The target is the dihydrolipoamide acetyltransferase component (E2) of the acetoin dehydrogenase complex from Bacillota, possibly just one domain of it: MATEIIMPTLGLTMTEGTVDTWLKGEGDQVEKGEAVCTISSEKLSHDVEAPAEGTLIKILVPTGEVAPCKDAIGLIGEPGEEVSSKTEKKTQPKKLQKNHQTKNLNL

The starting design is a 92-residue minibinder: SNKKLKAEKYEKLKAEMPIFFGELEKKGAGEPEIDVIIALADVDAEAFDDLMADILAILKNGGDASDILALIEKEDPDLAKDVKDTIDEMNN

The site on the target comprises a loop running from Pro8 to Met14, the loop residues Lys43, Leu44 and Lys70, and the strand residues His46 and Asp47. Every structure and every gain, loss or tie described here is computed, not measured. All mutations are in the binder, and each mutant is built on and compared with the best design so far, the incumbent.

Q: The binder's Asp50, in helix 4, forms a salt bridge with target Lys43. What does p.Asp50Tyr do?

A: It is predicted to diminish binding. The mutant cannot be placed on the target with confidence, so its contacts are unknown. A neutral aromatic ring cannot pair charges with a lysine, which probably accounts for the loss.

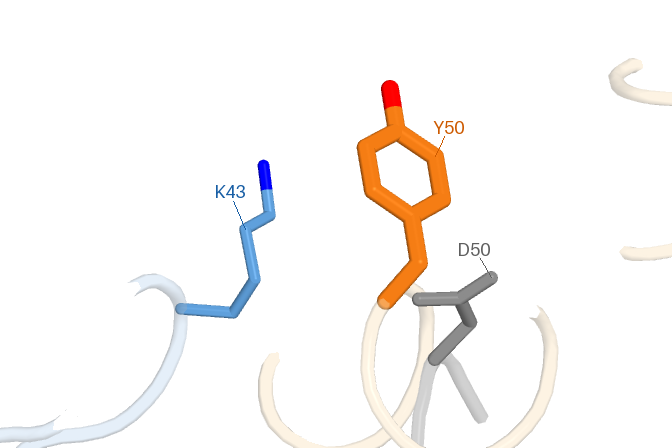
The p.Asp50Tyr mutation beside target Lys43, with the old side chain in gray, the new one in orange and target residues in blue. The close-ups each come from a single predicted structure, whose polar contacts are dashed; the text follows the consensus of the predictions, so the two can differ.

Q: Next door, Asp49 packs against target Gly11, Leu12 and Thr13, and hydrogen-bonds to the backbone of Leu12 and Thr13 and to the Thr13 side chain. How does p.Asp49Glu fare?

A: It comes out far behind in the prediction, with no dependable binding arrangement. The charge is unchanged, so the extra methylene likely pushes the carboxylate out of register with the loop.

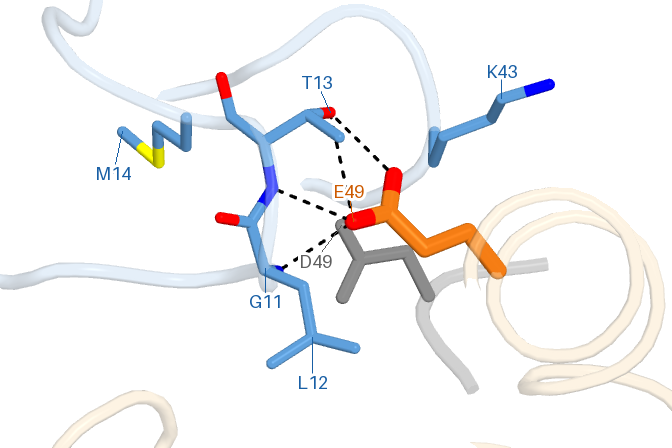
The p.Asp49Glu mutation with target Gly11 to Met14 and Lys43.

Q: Glu16, in helix 1, makes a salt bridge with target Lys70. What follows from p.Glu16Asp?

A: Predicted binding is about the same, and Glu16 stays. The shorter aspartate loses the bridge and only grazes target Thr9, which suggests that this charge pair contributes little.

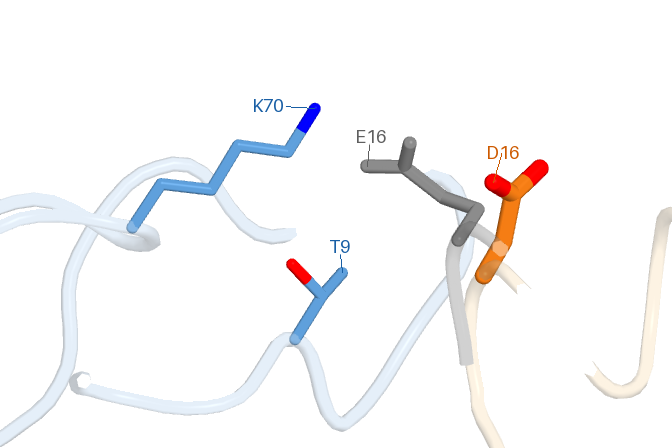
The p.Glu16Asp mutation with target Thr9 and Lys70.

Q: Met52, in helix 4, rests against target Leu10, Gly11 and Leu44. What is the effect of p.Met52Gln?

A: The calculation favors it, and the mutant becomes the incumbent. Gln52 still packs on Leu44 and now hydrogen-bonds to the backbone of Leu10, while binder Asp49 loses its packing on target Thr13. Glutamine has roughly methionine's reach, and its amide seems to satisfy a backbone group that methionine could only cover.

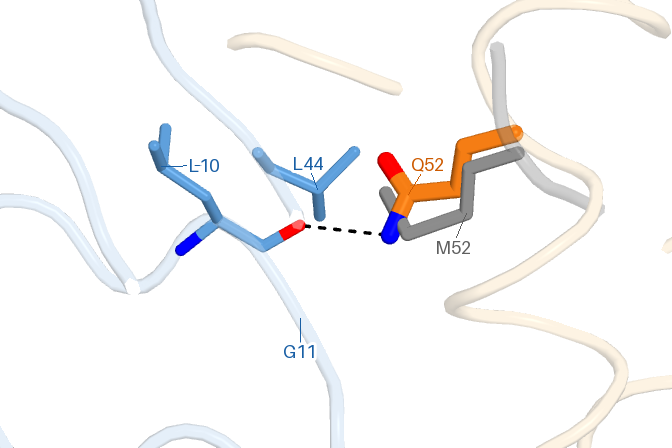
The p.Met52Gln mutation with target Leu10, Gly11 and Leu44.

Q: Asp50 still pairs with target Lys43. What about p.Asp50Glu?

A: This mutant comes out behind in the prediction. Glu50 packs against Lys43 but forms no salt bridge. A negative charge alone is apparently not enough, and the side chain's length must also suit the lysine's position.

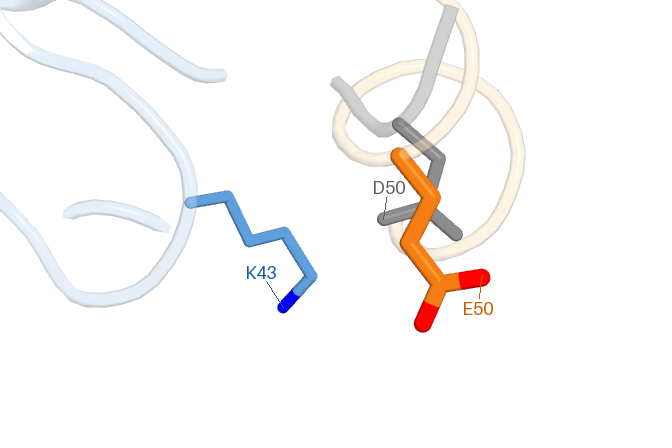
The p.Asp50Glu mutation beside target Lys43.

Q: Ala45, in helix 4, packs against target Leu12. How does p.Ala45Arg compare?

A: It is strongly disfavored by the calculation, and no reliable complex emerges. A long, charged side chain probably crowds the hydrophobic leucine where a methyl group fitted.

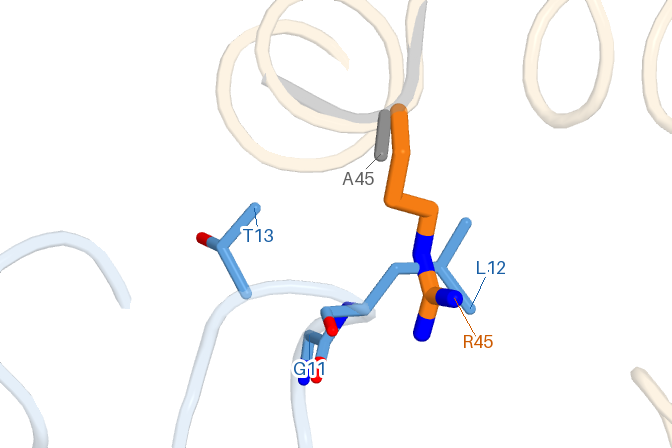
The p.Ala45Arg mutation overlaid on the incumbent's pose, with target Gly11, Leu12 and Thr13.

Q: Phe48, a turn further along helix 4, also lies against target Leu12. What does p.Phe48His bring?

A: It is predicted to boost binding and is carried forward alongside Gln52. His48 keeps the Leu12 contact, and the differences appear elsewhere. Binder Ile19 gains packing on target Leu10, binder Glu23 hydrogen-bonds to target His46, and binder Asp49 packs on target Thr13 again. Binder Glu16 loses its contacts with target Thr9 and Lys70. The smaller, more polar ring may let the binder settle a little differently against the site.

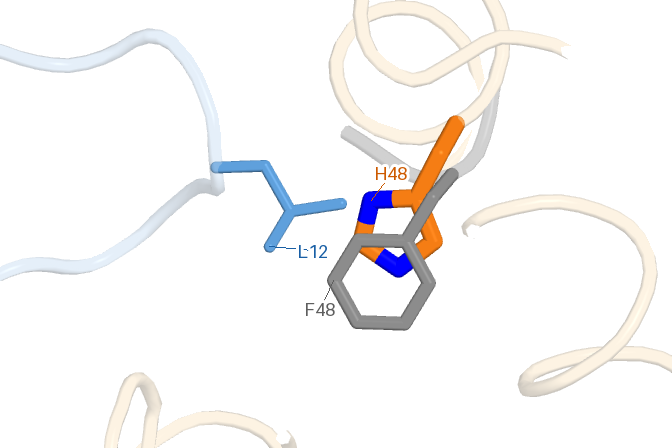
The p.Phe48His mutation beside target Leu12.

Q: Asp49 retains its hydrogen bonds to the target loop and packs on Gly11, Leu12, Thr13 and Lys43. What happens with p.Asp49Thr?

A: Predicted binding is greatly diminished, and the mutant's placement is uncertain. Threonine is small and polar, but its lone hydroxyl presumably cannot replace a carboxylate that accepts hydrogen bonds through both oxygens.

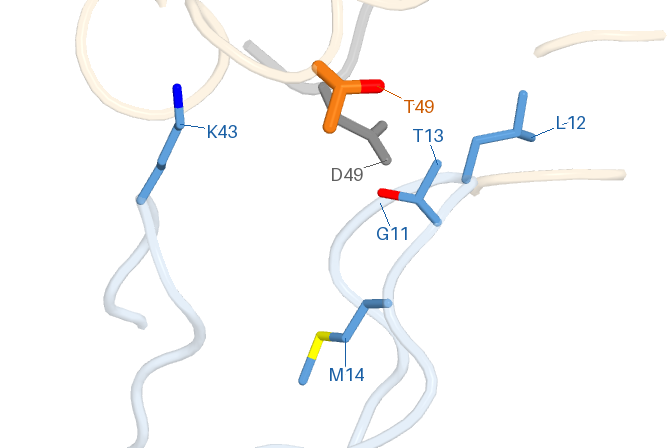
The p.Asp49Thr mutation with target Gly11 to Met14 and Lys43.

Q: Ile19, in helix 2, sits against target Pro8, Leu10 and His46. Where does p.Ile19Leu land?

A: It comes out about level in the prediction, so Ile19 is kept. Leucine touches the same target residues, suggesting that this patch accepts an aliphatic side chain of this size with either branching pattern.

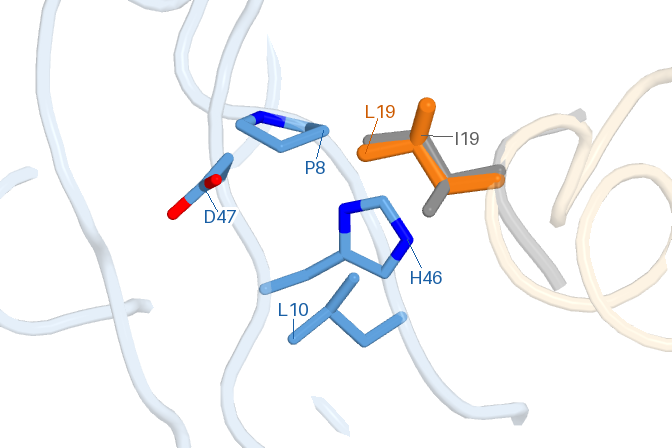
The p.Ile19Leu mutation with target Pro8, Leu10, His46 and Asp47.

Q: Met17, in the loop between helices 1 and 2, lies along target Leu10, Gly11 and Leu12. What comes of p.Met17Tyr?

A: The mutant falls far behind in the prediction and finds no trustworthy position on the target. Flexible methionine can follow the loop's contour, whereas a broad, rigid ring probably cannot fit so close to it.

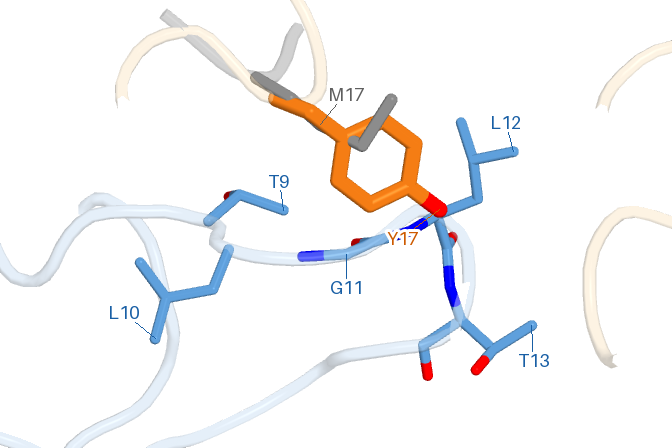
The p.Met17Tyr mutation overlaid on the incumbent's pose, with target Thr9 to Thr13.

Q: Phe20, in helix 2, only brushes target Leu10. What does p.Phe20Tyr do?

A: It comes out ahead in the prediction, and Tyr20 joins His48 and Gln52 in the incumbent. Tyrosine touches Leu10 just as lightly, so the contacts do not explain the gain.

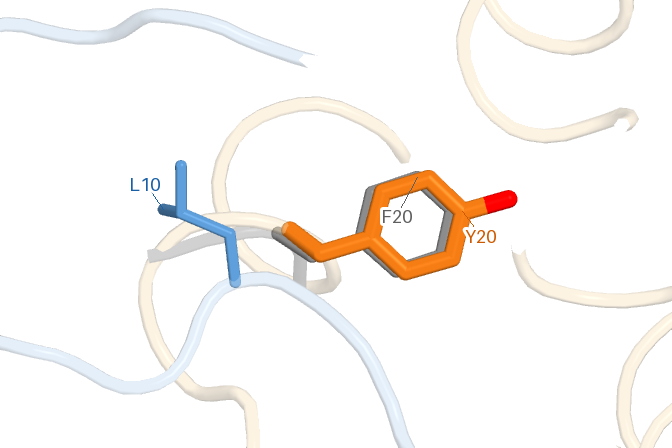
The p.Phe20Tyr mutation beside target Leu10.

Q: In this incumbent, too, Asp50 forms a salt bridge with target Lys43. How does p.Asp50Pro fare?

A: The calculation disfavors it heavily. Pro50 hardly reaches Lys43. The salt bridge from binder Glu46 to that lysine also disappears, as does the hydrogen bond from binder Glu23 to target His46. Besides removing the charge, proline lacks a backbone NH and may distort helix 4, which could explain the wider damage.

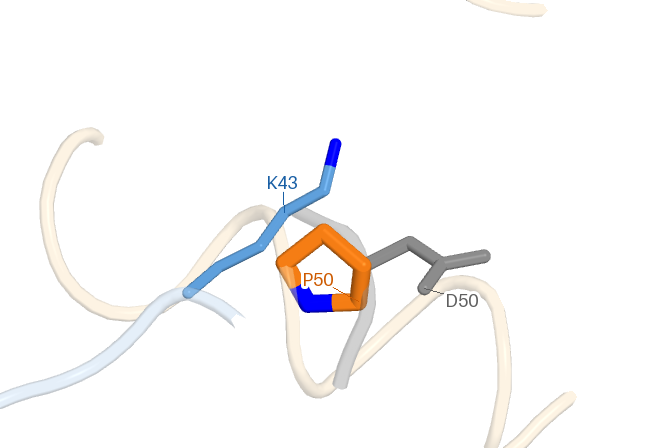
The p.Asp50Pro mutation beside target Lys43.

Q: Ile37, in helix 3, has no lasting contact with the target. What is the effect of p.Ile37Val?

A: The prediction hardly changes, and the incumbent stands. Valine makes no consistent contact either, and the binder appears to tolerate a slightly smaller side chain here.

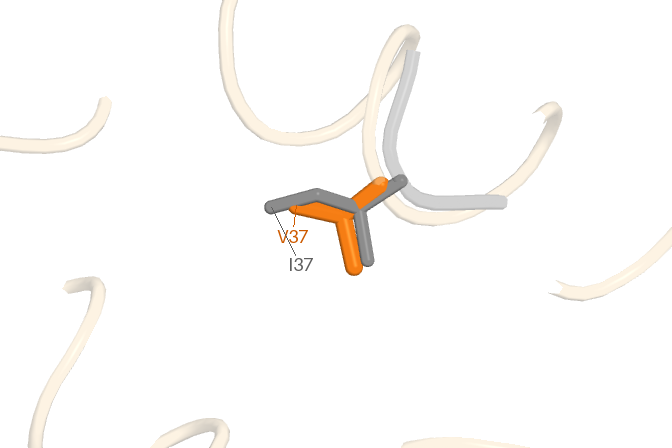
The p.Ile37Val mutation, with no target residue close enough to draw.

Q: Asp49 remains hydrogen-bonded to target Leu12 and Thr13, with Gly11 and Lys43 alongside. What about p.Asp49Val?

A: It is predicted to diminish binding sharply, leaving no credible docked arrangement. Valine's side chain cannot form hydrogen bonds at all. Together with the glutamate and threonine mutants, this suggests that the loop needs both a carboxylate and aspartate's short reach.

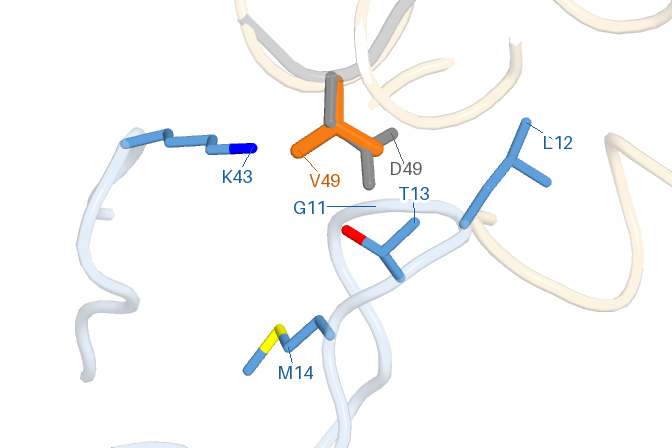
The p.Asp49Val mutation overlaid on the incumbent's pose, with target Gly11 to Met14 and Lys43.

Q: Glu75, in helix 5, makes no sustained contact with the target. What follows from p.Glu75Lys?

A: The calculation is essentially indifferent, and Glu75 is retained. Lys75 also stays clear of the target, so the reversed charge is probably too distant to matter.

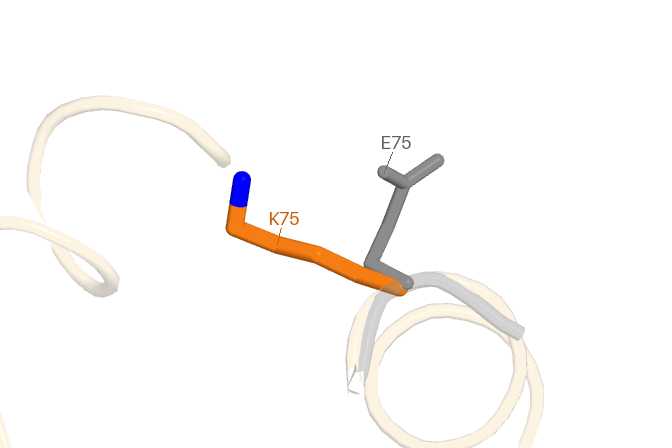
The p.Glu75Lys mutation, with no target residue close enough to draw.

Q: Ile19 still packs against target Pro8, Leu10 and His46. How does p.Ile19Phe compare?

A: It is strongly disfavored by the calculation. Phe19 keeps the contact with Pro8 but loses Leu10 and His46. Since leucine was tolerated, the likely trouble is the ring's bulk and flat shape.

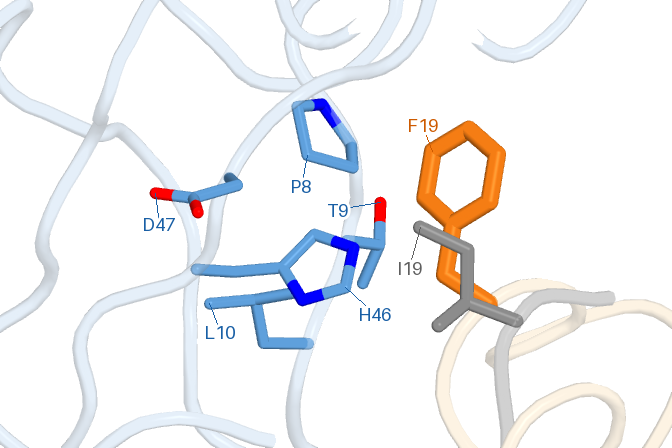
The p.Ile19Phe mutation with target Pro8, Thr9, Leu10, His46 and Asp47.

The best design overall is p.Phe20Tyr/p.Phe48His/p.Met52Gln, which comes out far ahead of the start in the prediction and has a confidently modelled interface: SNKKLKAEKYEKLKAEMPIYFGELEKKGAGEPEIDVIIALADVDAEAHDDLQADILAILKNGGDASDILALIEKEDPDLAKDVKDTIDEMNN

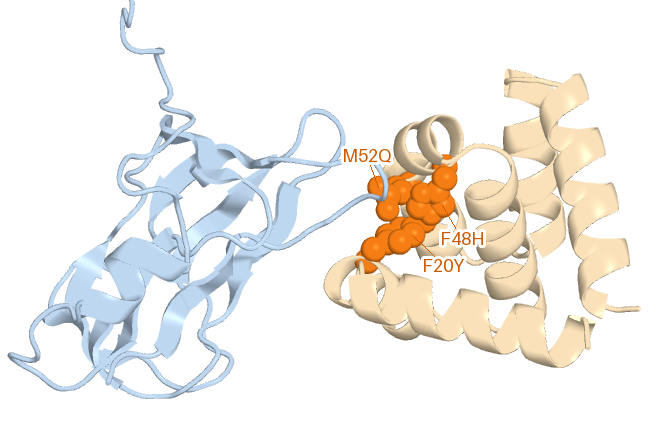
The final complex, with the target in pale blue, the binder in pale orange and the side chains that differ from the start as orange spheres.

The predictions favor a binder that meets the target's Leu10 to Thr13 stretch with well-placed polar groups and close packing. Binder Asp49 is central, hydrogen-bonding to Leu12 and Thr13, and Gln52 is preferred over methionine, probably for its bond to the Leu10 backbone. Around target Leu12, the favored binder residues are a small Ala45, a flexible Met17 and histidine rather than phenylalanine at 48, with Leu13 adding packing.

On one flank, target Lys43 is best served by a short acid at binder position 50, joined by Glu46. On the other, target Pro8, Leu10 and His46 suit isoleucine or leucine at binder position 19, with Glu23 bonding to His46. Tyrosine is preferred at 20 for reasons that remain unclear. Binder Glu16 pairs with target Lys70 in the final model but appears dispensable, and the changes tried at 37 and 75 matter little.

The predictions argue against aromatic rings at 17 and 19, arginine at 45, and every replacement tried for Asp49 or Asp50, even glutamate with its matching charge.